# A minibinder for a Mur ligase C-terminal domain

A tyrosine on one of the target's helices is the landmark of this site, offering a binder both an aromatic ring and a hydroxyl group. The target is a Mur ligase C-terminal domain-containing protein from unclassified Planctomycetota, possibly just one domain of it.

Target sequence: MIVLDYAHTVDSMRSLKHALFENFKFNRLILILGFSQDKDLDNILKEVATVGDSIIVTRSKNPRAALPEDLCQRIEKLCYKQPVIFDNTLDAVIEAKRIATKNDLICITGSAYVAGEAMQVLKAI

Starting binder, 65 residues: QPLEDLDDLEAVAWLKRRAEELVELSKRDPNFPGTFEIKLIPGNPNSPDPLDGPIRFPVIFEPNQ

Co-folded model of the target and the binder:
């Protein structure tokens, strides 16, 4: 199961996190994260990255996309996890599907641009 | 106008319209690689974020495999 959302604020990320744990049953949470660089990245990542069992950081084609390397550095500092880095949504989705087991939940969030690209990728693969 | 060039509100509107289209296509096309669904989930009625009202609309994809 793959969940796509567009949460990009602290409040919307809290709501997404609550919805995932209240409405879905899963063993591991696999996160694909990409954000625009103008967002409150540290506070948003504190809300969501701490609950990810596996974290993939990526970017959309949107010119304001934060560098995945910058997201990785923030996540390492905030929750002592080492994300996997991709520079595009296609490779991030392929990796998440490769590592996921039957009982895992994949959640793709952080921007409408990443979620929108991921929907197009899932249509094609 | 391509998704990557839209502002935040336009991009969210685009995403919602595209999700509705993909839900319909995934039901209609027997060769589609899975099923799209829009799930109505309780949101946060106290959120100051206009995109996070009392009801959220996450898009769900179930692969055929």
């Amino acid at each position: 199961m793959i969940v796509l959302d567009y949460a990009h604020t602290v409040d919307s990320m809290r709501s997404l996190k609550h919805a995932l744990f209240e409405n879905f049953k899963f063993n591991r949470l696999i996160l694909i994260l990409g954000f625009s660089q103008d967002k409150d990245l540290d506070n948003i990542l504190k809300e969501v990255a701490t609950v990810g069992d596996s974290i993939i950081v990526t970017r959309s084609k949107n010119p304001r996309a934060a560098l995945p390397e910058d997201l990785c550095q923030r996540i390492e500092k905030l929750c002592y996890k080492q994300p996997v880095i991709f520079d595009n949504t296609l490779d991030a989705v392929i990796e998440a599907k490769r590592i996921a087991t039957k009982n895992d939940l994949i959640c793709i969030t952080g921007s409408a641009y990443v979620a929108g690209e991921a929907m197009q990728v899932l249509k094609a693969i | 106008q391509p998704l990557e060039d839209l502002d935040d509100l336009e991009a969210v509107a685009w995403l919602k319209r595209r999700a509705e289209e993909l839900v319909e296509l995934s039901k209609r096309d027997p060769n589609f690689p899975g099923t799209f669904e829009i799930k109505l989930i309780p949101g946060n009625p106290n959120s100051p974020d206009p995109l996070d009202g009392p009801i959220r609309f996450p898009v769900i994809f179930e692969p055929n495999q």

The binder's opening loop wraps around that tyrosine, Tyr113. Its helix lies against the target's Tyr6, Met119 and Lys123, and its second strand pairs with the target's backbone at Ile2 and Leu4.

Every structure and outcome here reflects a computed view of the interface, not a laboratory measurement. Each mutant changes the binder and is compared with the parent, the best design up to that point.

## 1. Leu22→Phe/Arg56→Leu

As far as predicted binding goes, Leu22→Phe/Arg56→Leu is neutral. In the helix, Phe22 keeps the contacts with target Met119 and Lys123 and adds Gln120. In the second strand, Leu56 gives up arginine's salt bridge to target Asp5 and hydrogen bond to Ser12, resting against Ser15 instead. Gains and losses may cancel, and the parent stays.

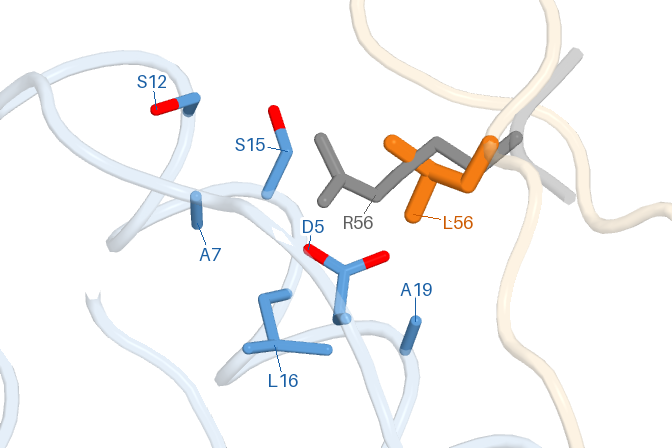
Arg56→Leu near target Asp5, Ser12 and Ser15, with the old side chain gray, the new one orange and target residues blue. Only one of the repeated predictions is pictured each time, with dashes for its possible hydrogen bonds; the text goes by what most predictions agree on, which may be fewer bonds.

## 2. Leu25→Glu/Glu62→Thr

Should the binder carry Leu25→Glu/Glu62→Thr, its affinity is expected to rise. Leu25, in the helix, has no lasting contact, whereas glutamate forms a salt bridge with target Lys123. Thr62 only grazes target Met1, which Glu62 leaned on. The new charge pair is the likelier cause, though it is not tested alone. This mutant becomes the parent.

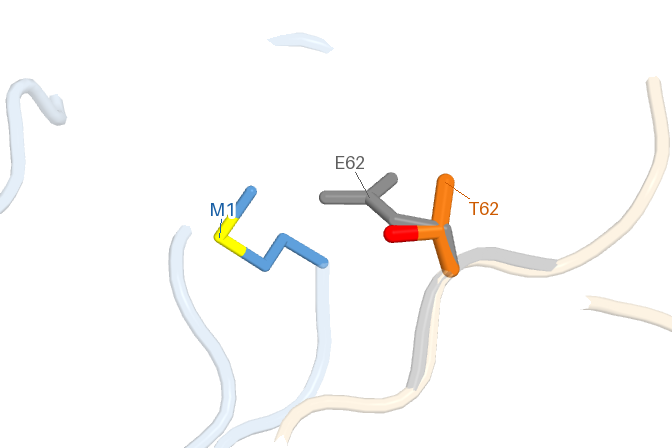
Glu62→Thr beside target Met1.

## 3. Leu3→Tyr/Val59→Leu

Predicted affinity is compromised by Leu3→Tyr/Val59→Leu. Leu3, in the opening loop, sits against target Tyr113 and Gly116, but tyrosine merely brushes the former. Leu59 retains valine's strand pairing with target Leu4 and its contact with Met119, so suspicion falls on the loop. The parent is kept.

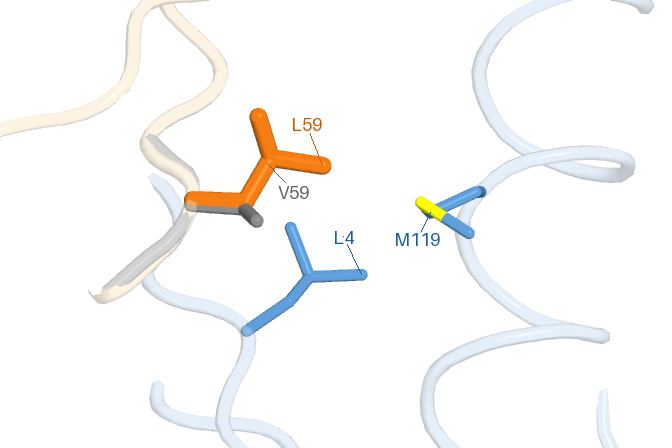
Val59→Leu with target Leu4 and Met119.

## 4. Arg18→Thr/Leu22→Tyr

Once Arg18→Thr/Leu22→Tyr is adopted, the binder is modelled to bind about as before. Thr18 still touches target Met119. It loses arginine's hydrogen bond to Gln120 but also removes a positive charge near the target's Lys123, perhaps an even trade. Tyr22 covers target Met119 and Lys123 as leucine does. Neither change is carried forward.

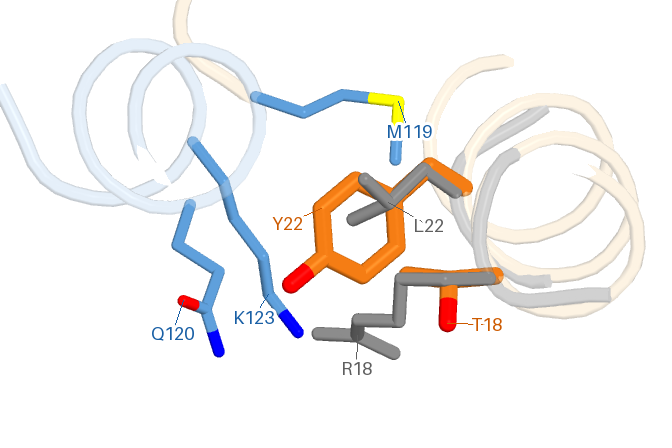
Arg18→Thr and Leu22→Tyr facing target Met119, Gln120 and Lys123.

## 5. Leu22→Ile/Ile60→Met

Under Leu22→Ile/Ile60→Met, predicted binding is impaired. Ile22 keeps leucine's partners, although its β-branched side chain is generally less at home in a helix. In the second strand, Ile60 touches target Met1 and Phe24, while methionine retains only Phe24. Either change could be responsible, and both are dropped.

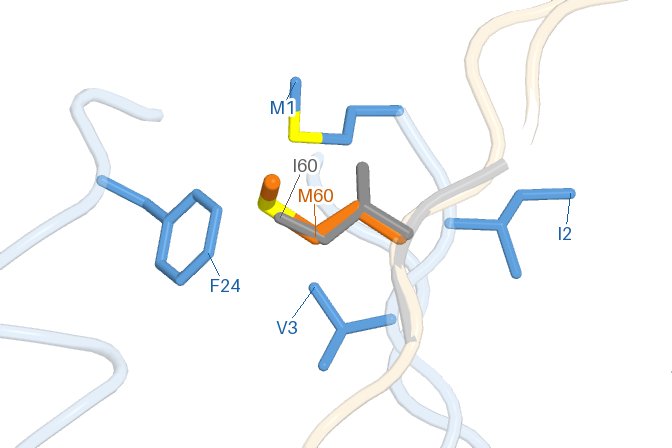
Ile60→Met near target Met1 and Phe24.

## 6. Glu4→Asp/Ala11→Val

With Glu4→Asp/Ala11→Val, the binder's modelled hold loosens. Asp4 stays against target Lys61 but loses the backbone hydrogen bond to Asn62. Val11, in the helix, adds target Ala112 to alanine's contact with Tyr113, yet the binder's Asp8 loses its salt bridge to target Lys39. Extra bulk may unsettle this corner. The parent remains.

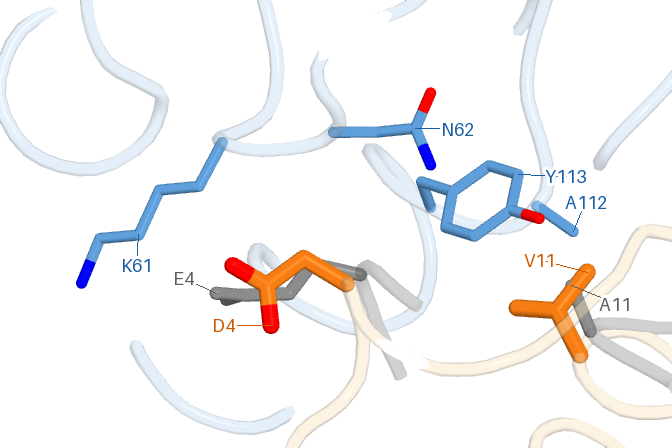
Glu4→Asp and Ala11→Val with target Lys61, Asn62, Ala112 and Tyr113.

## 7. Ala11→Leu/Arg56→His

For predicted binding, Ala11→Leu/Arg56→His is strongly detrimental. Leu11 meets target Ala112 and Tyr113, while the binder's loop loses backbone hydrogen bonds to Asn62 and Tyr113. His56 hydrogen-bonds to target Asp5, without arginine's salt bridge or its reach to Ser12, Ser15 and Leu16. Since the first mutant tolerates losing that bridge, crowding at position 11 is a plausible contributor. Both changes are discarded.

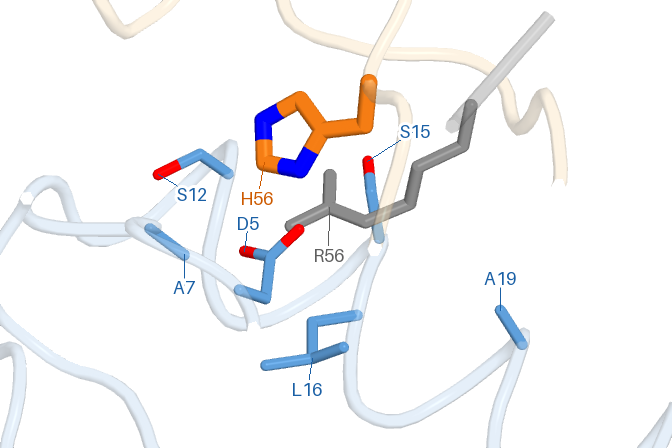
Arg56→His near target Asp5, Ser12, Ser15 and Leu16.

## 8. Leu51→Glu/Arg56→Tyr

If the binder carries Leu51→Glu/Arg56→Tyr, its computed affinity holds steady. Glu51, in a loop, abandons leucine's contact with target Tyr6. Tyr56 forfeits the salt bridge to target Asp5 but lies along Ser12, Ser15 and Leu16, hydrogen-bonding to the backbone there. Contact with this target helix may matter more than charge. The parent is retained.

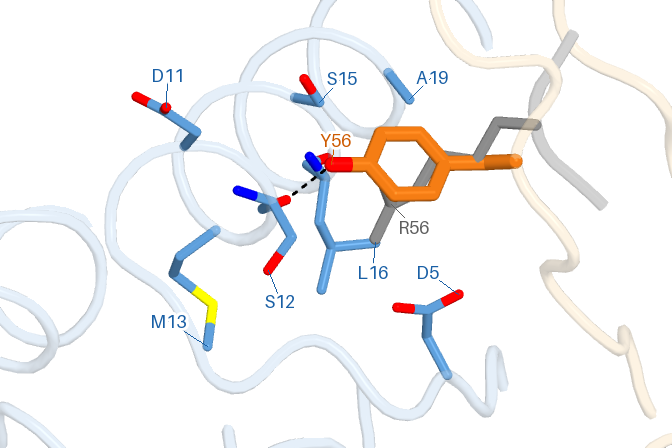
Arg56→Tyr among target Asp5, Ser12, Ser15 and Leu16.

## 9. Lys16→Arg/Phe32→Met

Predicted affinity is essentially unaltered by Lys16→Arg/Phe32→Met. In the helix, Arg16 hydrogen-bonds to target Tyr6, which lysine simply rests against. In the following loop, Met32 takes over phenylalanine's contact with target Lys123. Both changes conserve the general chemistry, and neither is taken up.

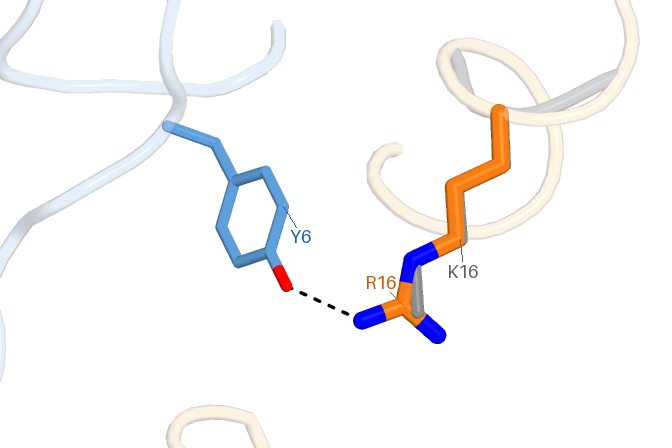
Lys16→Arg beside target Tyr6.

## 10. Arg18→Gln/Leu22→Ile

With Arg18→Gln/Leu22→Ile in place, the binder is predicted to bind far more loosely. Gln18 loses the hydrogen bond to target Gln120 and scarcely reaches Met119, which both arginine and threonine contact. Ile22 keeps leucine's partners, but this is its second appearance in a weaker mutant. Farther off, the binder's Glu4 lets go of target Lys61 and Asn62. The blame cannot be divided, and the parent stands.

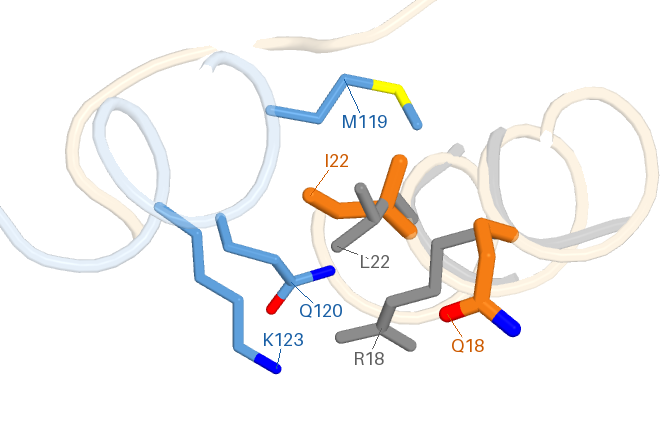
Arg18→Gln and Leu22→Ile opposite target Met119, Gln120 and Lys123.

## 11. Glu4→Asp/Pro33→Glu

Modelled binding under Glu4→Asp/Pro33→Glu is impaired. This time Asp4 keeps the backbone hydrogen bond to target Asn62, but it lies near Glu117, a like charge. Glu33 exchanges proline's contact with target Lys123 for one with Ile125 and forms no salt bridge. Repulsion or a more flexible loop could explain the decline. The mutant is set aside.

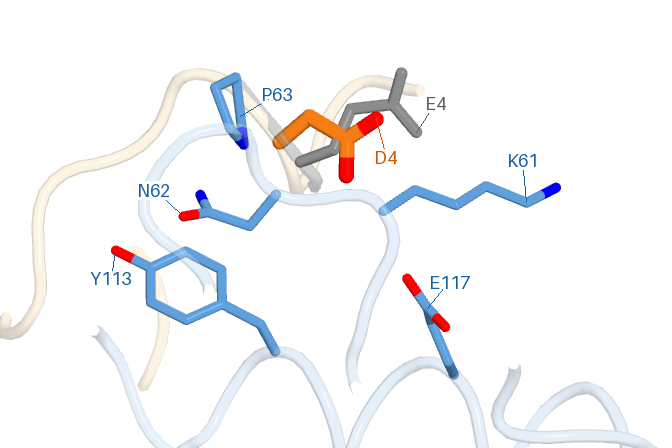
Glu4→Asp near target Lys61, Asn62 and Glu117.

## 12. Asp7→Ser/Leu15→Phe

With Asp7→Ser/Leu15→Phe, the predicted hold on the target tightens. Ser7 preserves the loop's backbone hydrogen bond to target Tyr113. In the helix, Phe15 keeps leucine's contacts with target Tyr6, Ala115 and Met119 and extends to Leu4 and Gly116. The ring probably fills this largely nonpolar hollow more completely, although shedding a charge at position 7 may also help. This mutant is the new parent.

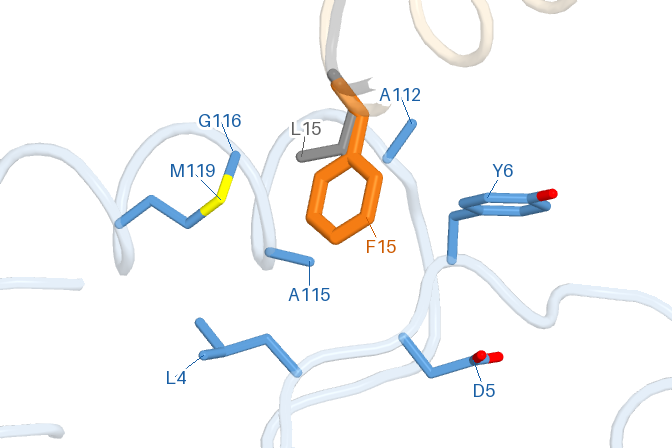
Leu15→Phe amid target Leu4, Tyr6, Ala115, Gly116 and Met119.

## 13. Leu40→Glu/Pro58→Asn

In terms of computed binding, Leu40→Glu/Pro58→Asn is beneficial. Position 40, in the first strand, has no persistent target contact with either residue. In the second strand, Pro58 only skims the target, whereas asparagine lies against Val3 and hydrogen-bonds to Asp5. The binder's Phe57 also gains contact with target Tyr6. Removing proline may let the strand settle, though that change is not isolated. Both changes pass into the parent.

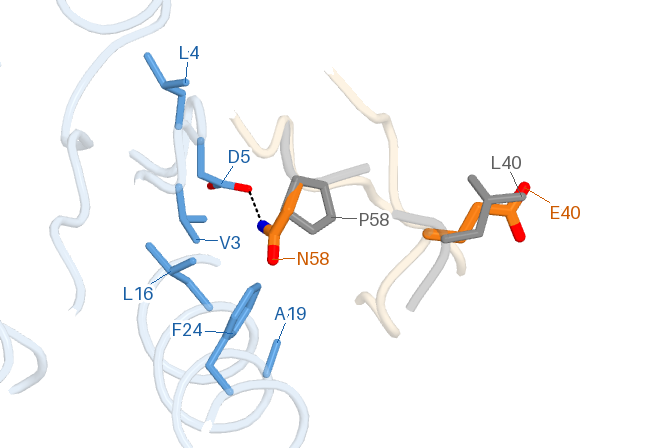
Leu40→Glu and Pro58→Asn, with target Val3, Leu4, Asp5 and Phe24.

## 14. Trp14→Tyr/Ile60→Phe

Should the binder take on Trp14→Tyr/Ile60→Phe, its affinity is expected to fall. Trp14 reaches from the helix to target Gly116 and Gln120, and the smaller tyrosine holds neither. Phe60 keeps target Phe24 and gains Val3 but, like methionine before it, loses Met1. Both losses may count. The parent is kept.

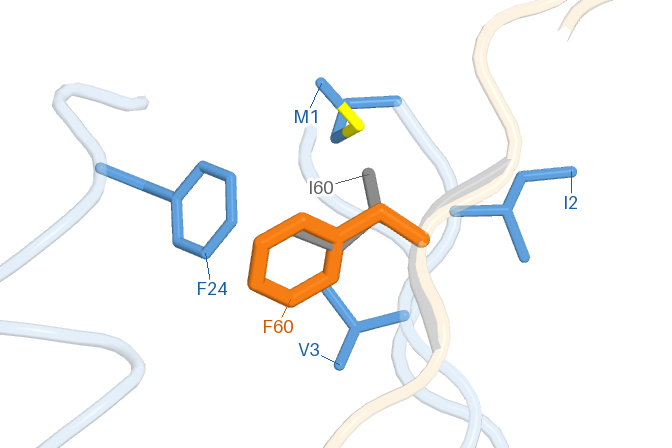
Ile60→Phe near target Met1, Val3 and Phe24.

## 15. Leu3→Lys/Pro33→Ile

Computed affinity is compromised with Leu3→Lys/Pro33→Ile. Ile33 maintains proline's contact with target Lys123, but Lys3 leaves the surface at Tyr113 and Gly116. The opening loop appears to shift: binder Pro2 now meets target Tyr113, while binder Glu4 and Ser7 lose their backbone hydrogen bonds to the target. Neither change is retained.

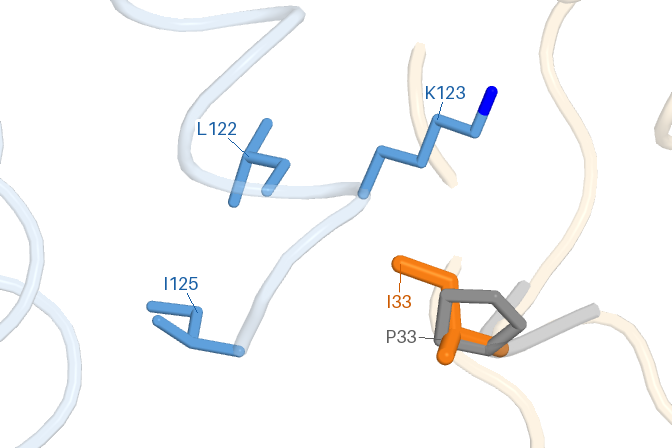
Pro33→Ile beside target Lys123.

## 16. Leu3→Ala/Leu22→Phe

Once Leu3→Ala/Leu22→Phe is introduced, the binder is modelled to bind more loosely. Phe22 again adds target Gln120, as it does in the neutral first mutant. Ala3 loses leucine's contacts, and the same loop hydrogen bonds disappear as with lysine. The repetition suggests that Leu3 anchors the loop. The parent stays.

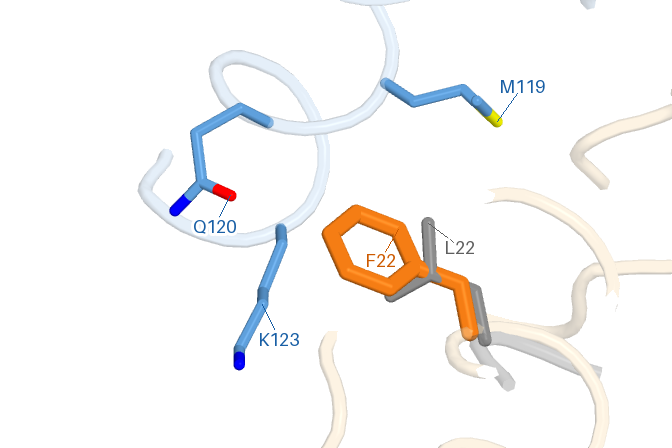
Leu22→Phe against target Met119, Gln120 and Lys123.

## 17. Asp52→Gln/Phe61→Ile

Binding under Asp52→Gln/Phe61→Ile is predicted to be impaired. Gln52, in a loop, replaces a like-charge encounter with target Asp11 by a hydrogen bond, but gives up the one to Thr9. Ile61 retains strand pairing and contact with target Leu122, while its side chain moves from Ile2 to Leu4. Binder Phe36 and Val59 both lose target Met119, so a disturbed nonpolar core may outweigh the electrostatic relief. The mutant is not adopted.

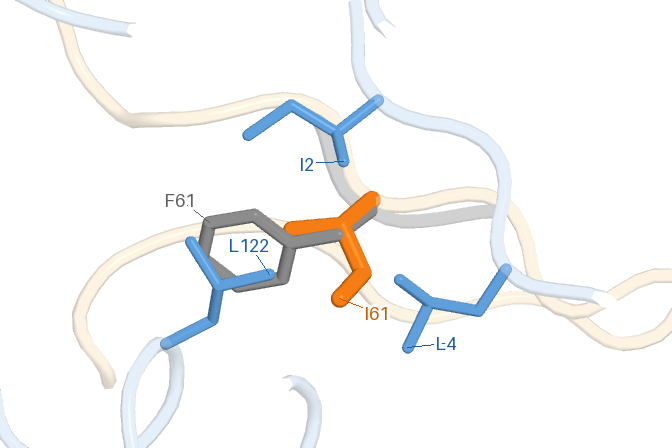
Phe61→Ile among target Ile2, Leu4 and Leu122.

## The final design

The best design overall is mutant 13, which carries Asp7→Ser/Leu15→Phe/Leu25→Glu/Leu40→Glu/Pro58→Asn/Glu62→Thr. It is predicted to bind far better than the starting design, with a confidently modelled interface.

Final sequence: QPLEDLSDLEAVAWFKRRAEELVEESKRDPNFPGTFEIKEIPGNPNSPDPLDGPIRFNVIFTPNQ

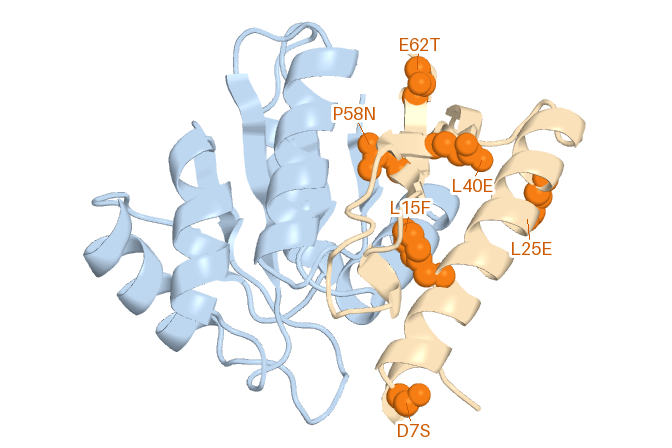
The final complex, with the target pale blue, the binder pale orange and side chains that differ from the start as orange spheres.

## What this target wants

Because the changes come in pairs, preferences at single positions are inferences.

Around target Tyr113, the predictions favor an undisturbed binder loop and helix start: Leu3 as a nonpolar anchor, glutamate rather than aspartate at 4, and a small alanine at 11. Binder Asp8 pairs with target Lys39 and Arg64.

Along the binder's helix, they favor large aromatics at 14 and 15, the latter beside target Tyr6 and Met119, and an acid at 25 for target Lys123. Position 18 does best with a side chain that reaches Met119. Position 22 appears to accept leucine or an aromatic ring, and the following loop fares best with Pro33.

In the second strand, they favor backbone pairing with target Ile2 and Leu4, asparagine at 58 for target Asp5, and the nonpolar run of Val59, Ile60 and Phe61. Position 56 seems not to need a charge, provided it touches the target helix around Ser15.

The predictions argue against replacing the binder's Leu3, adding bulk at 11, placing isoleucine at 22, or shrinking the rings at 14 and 61.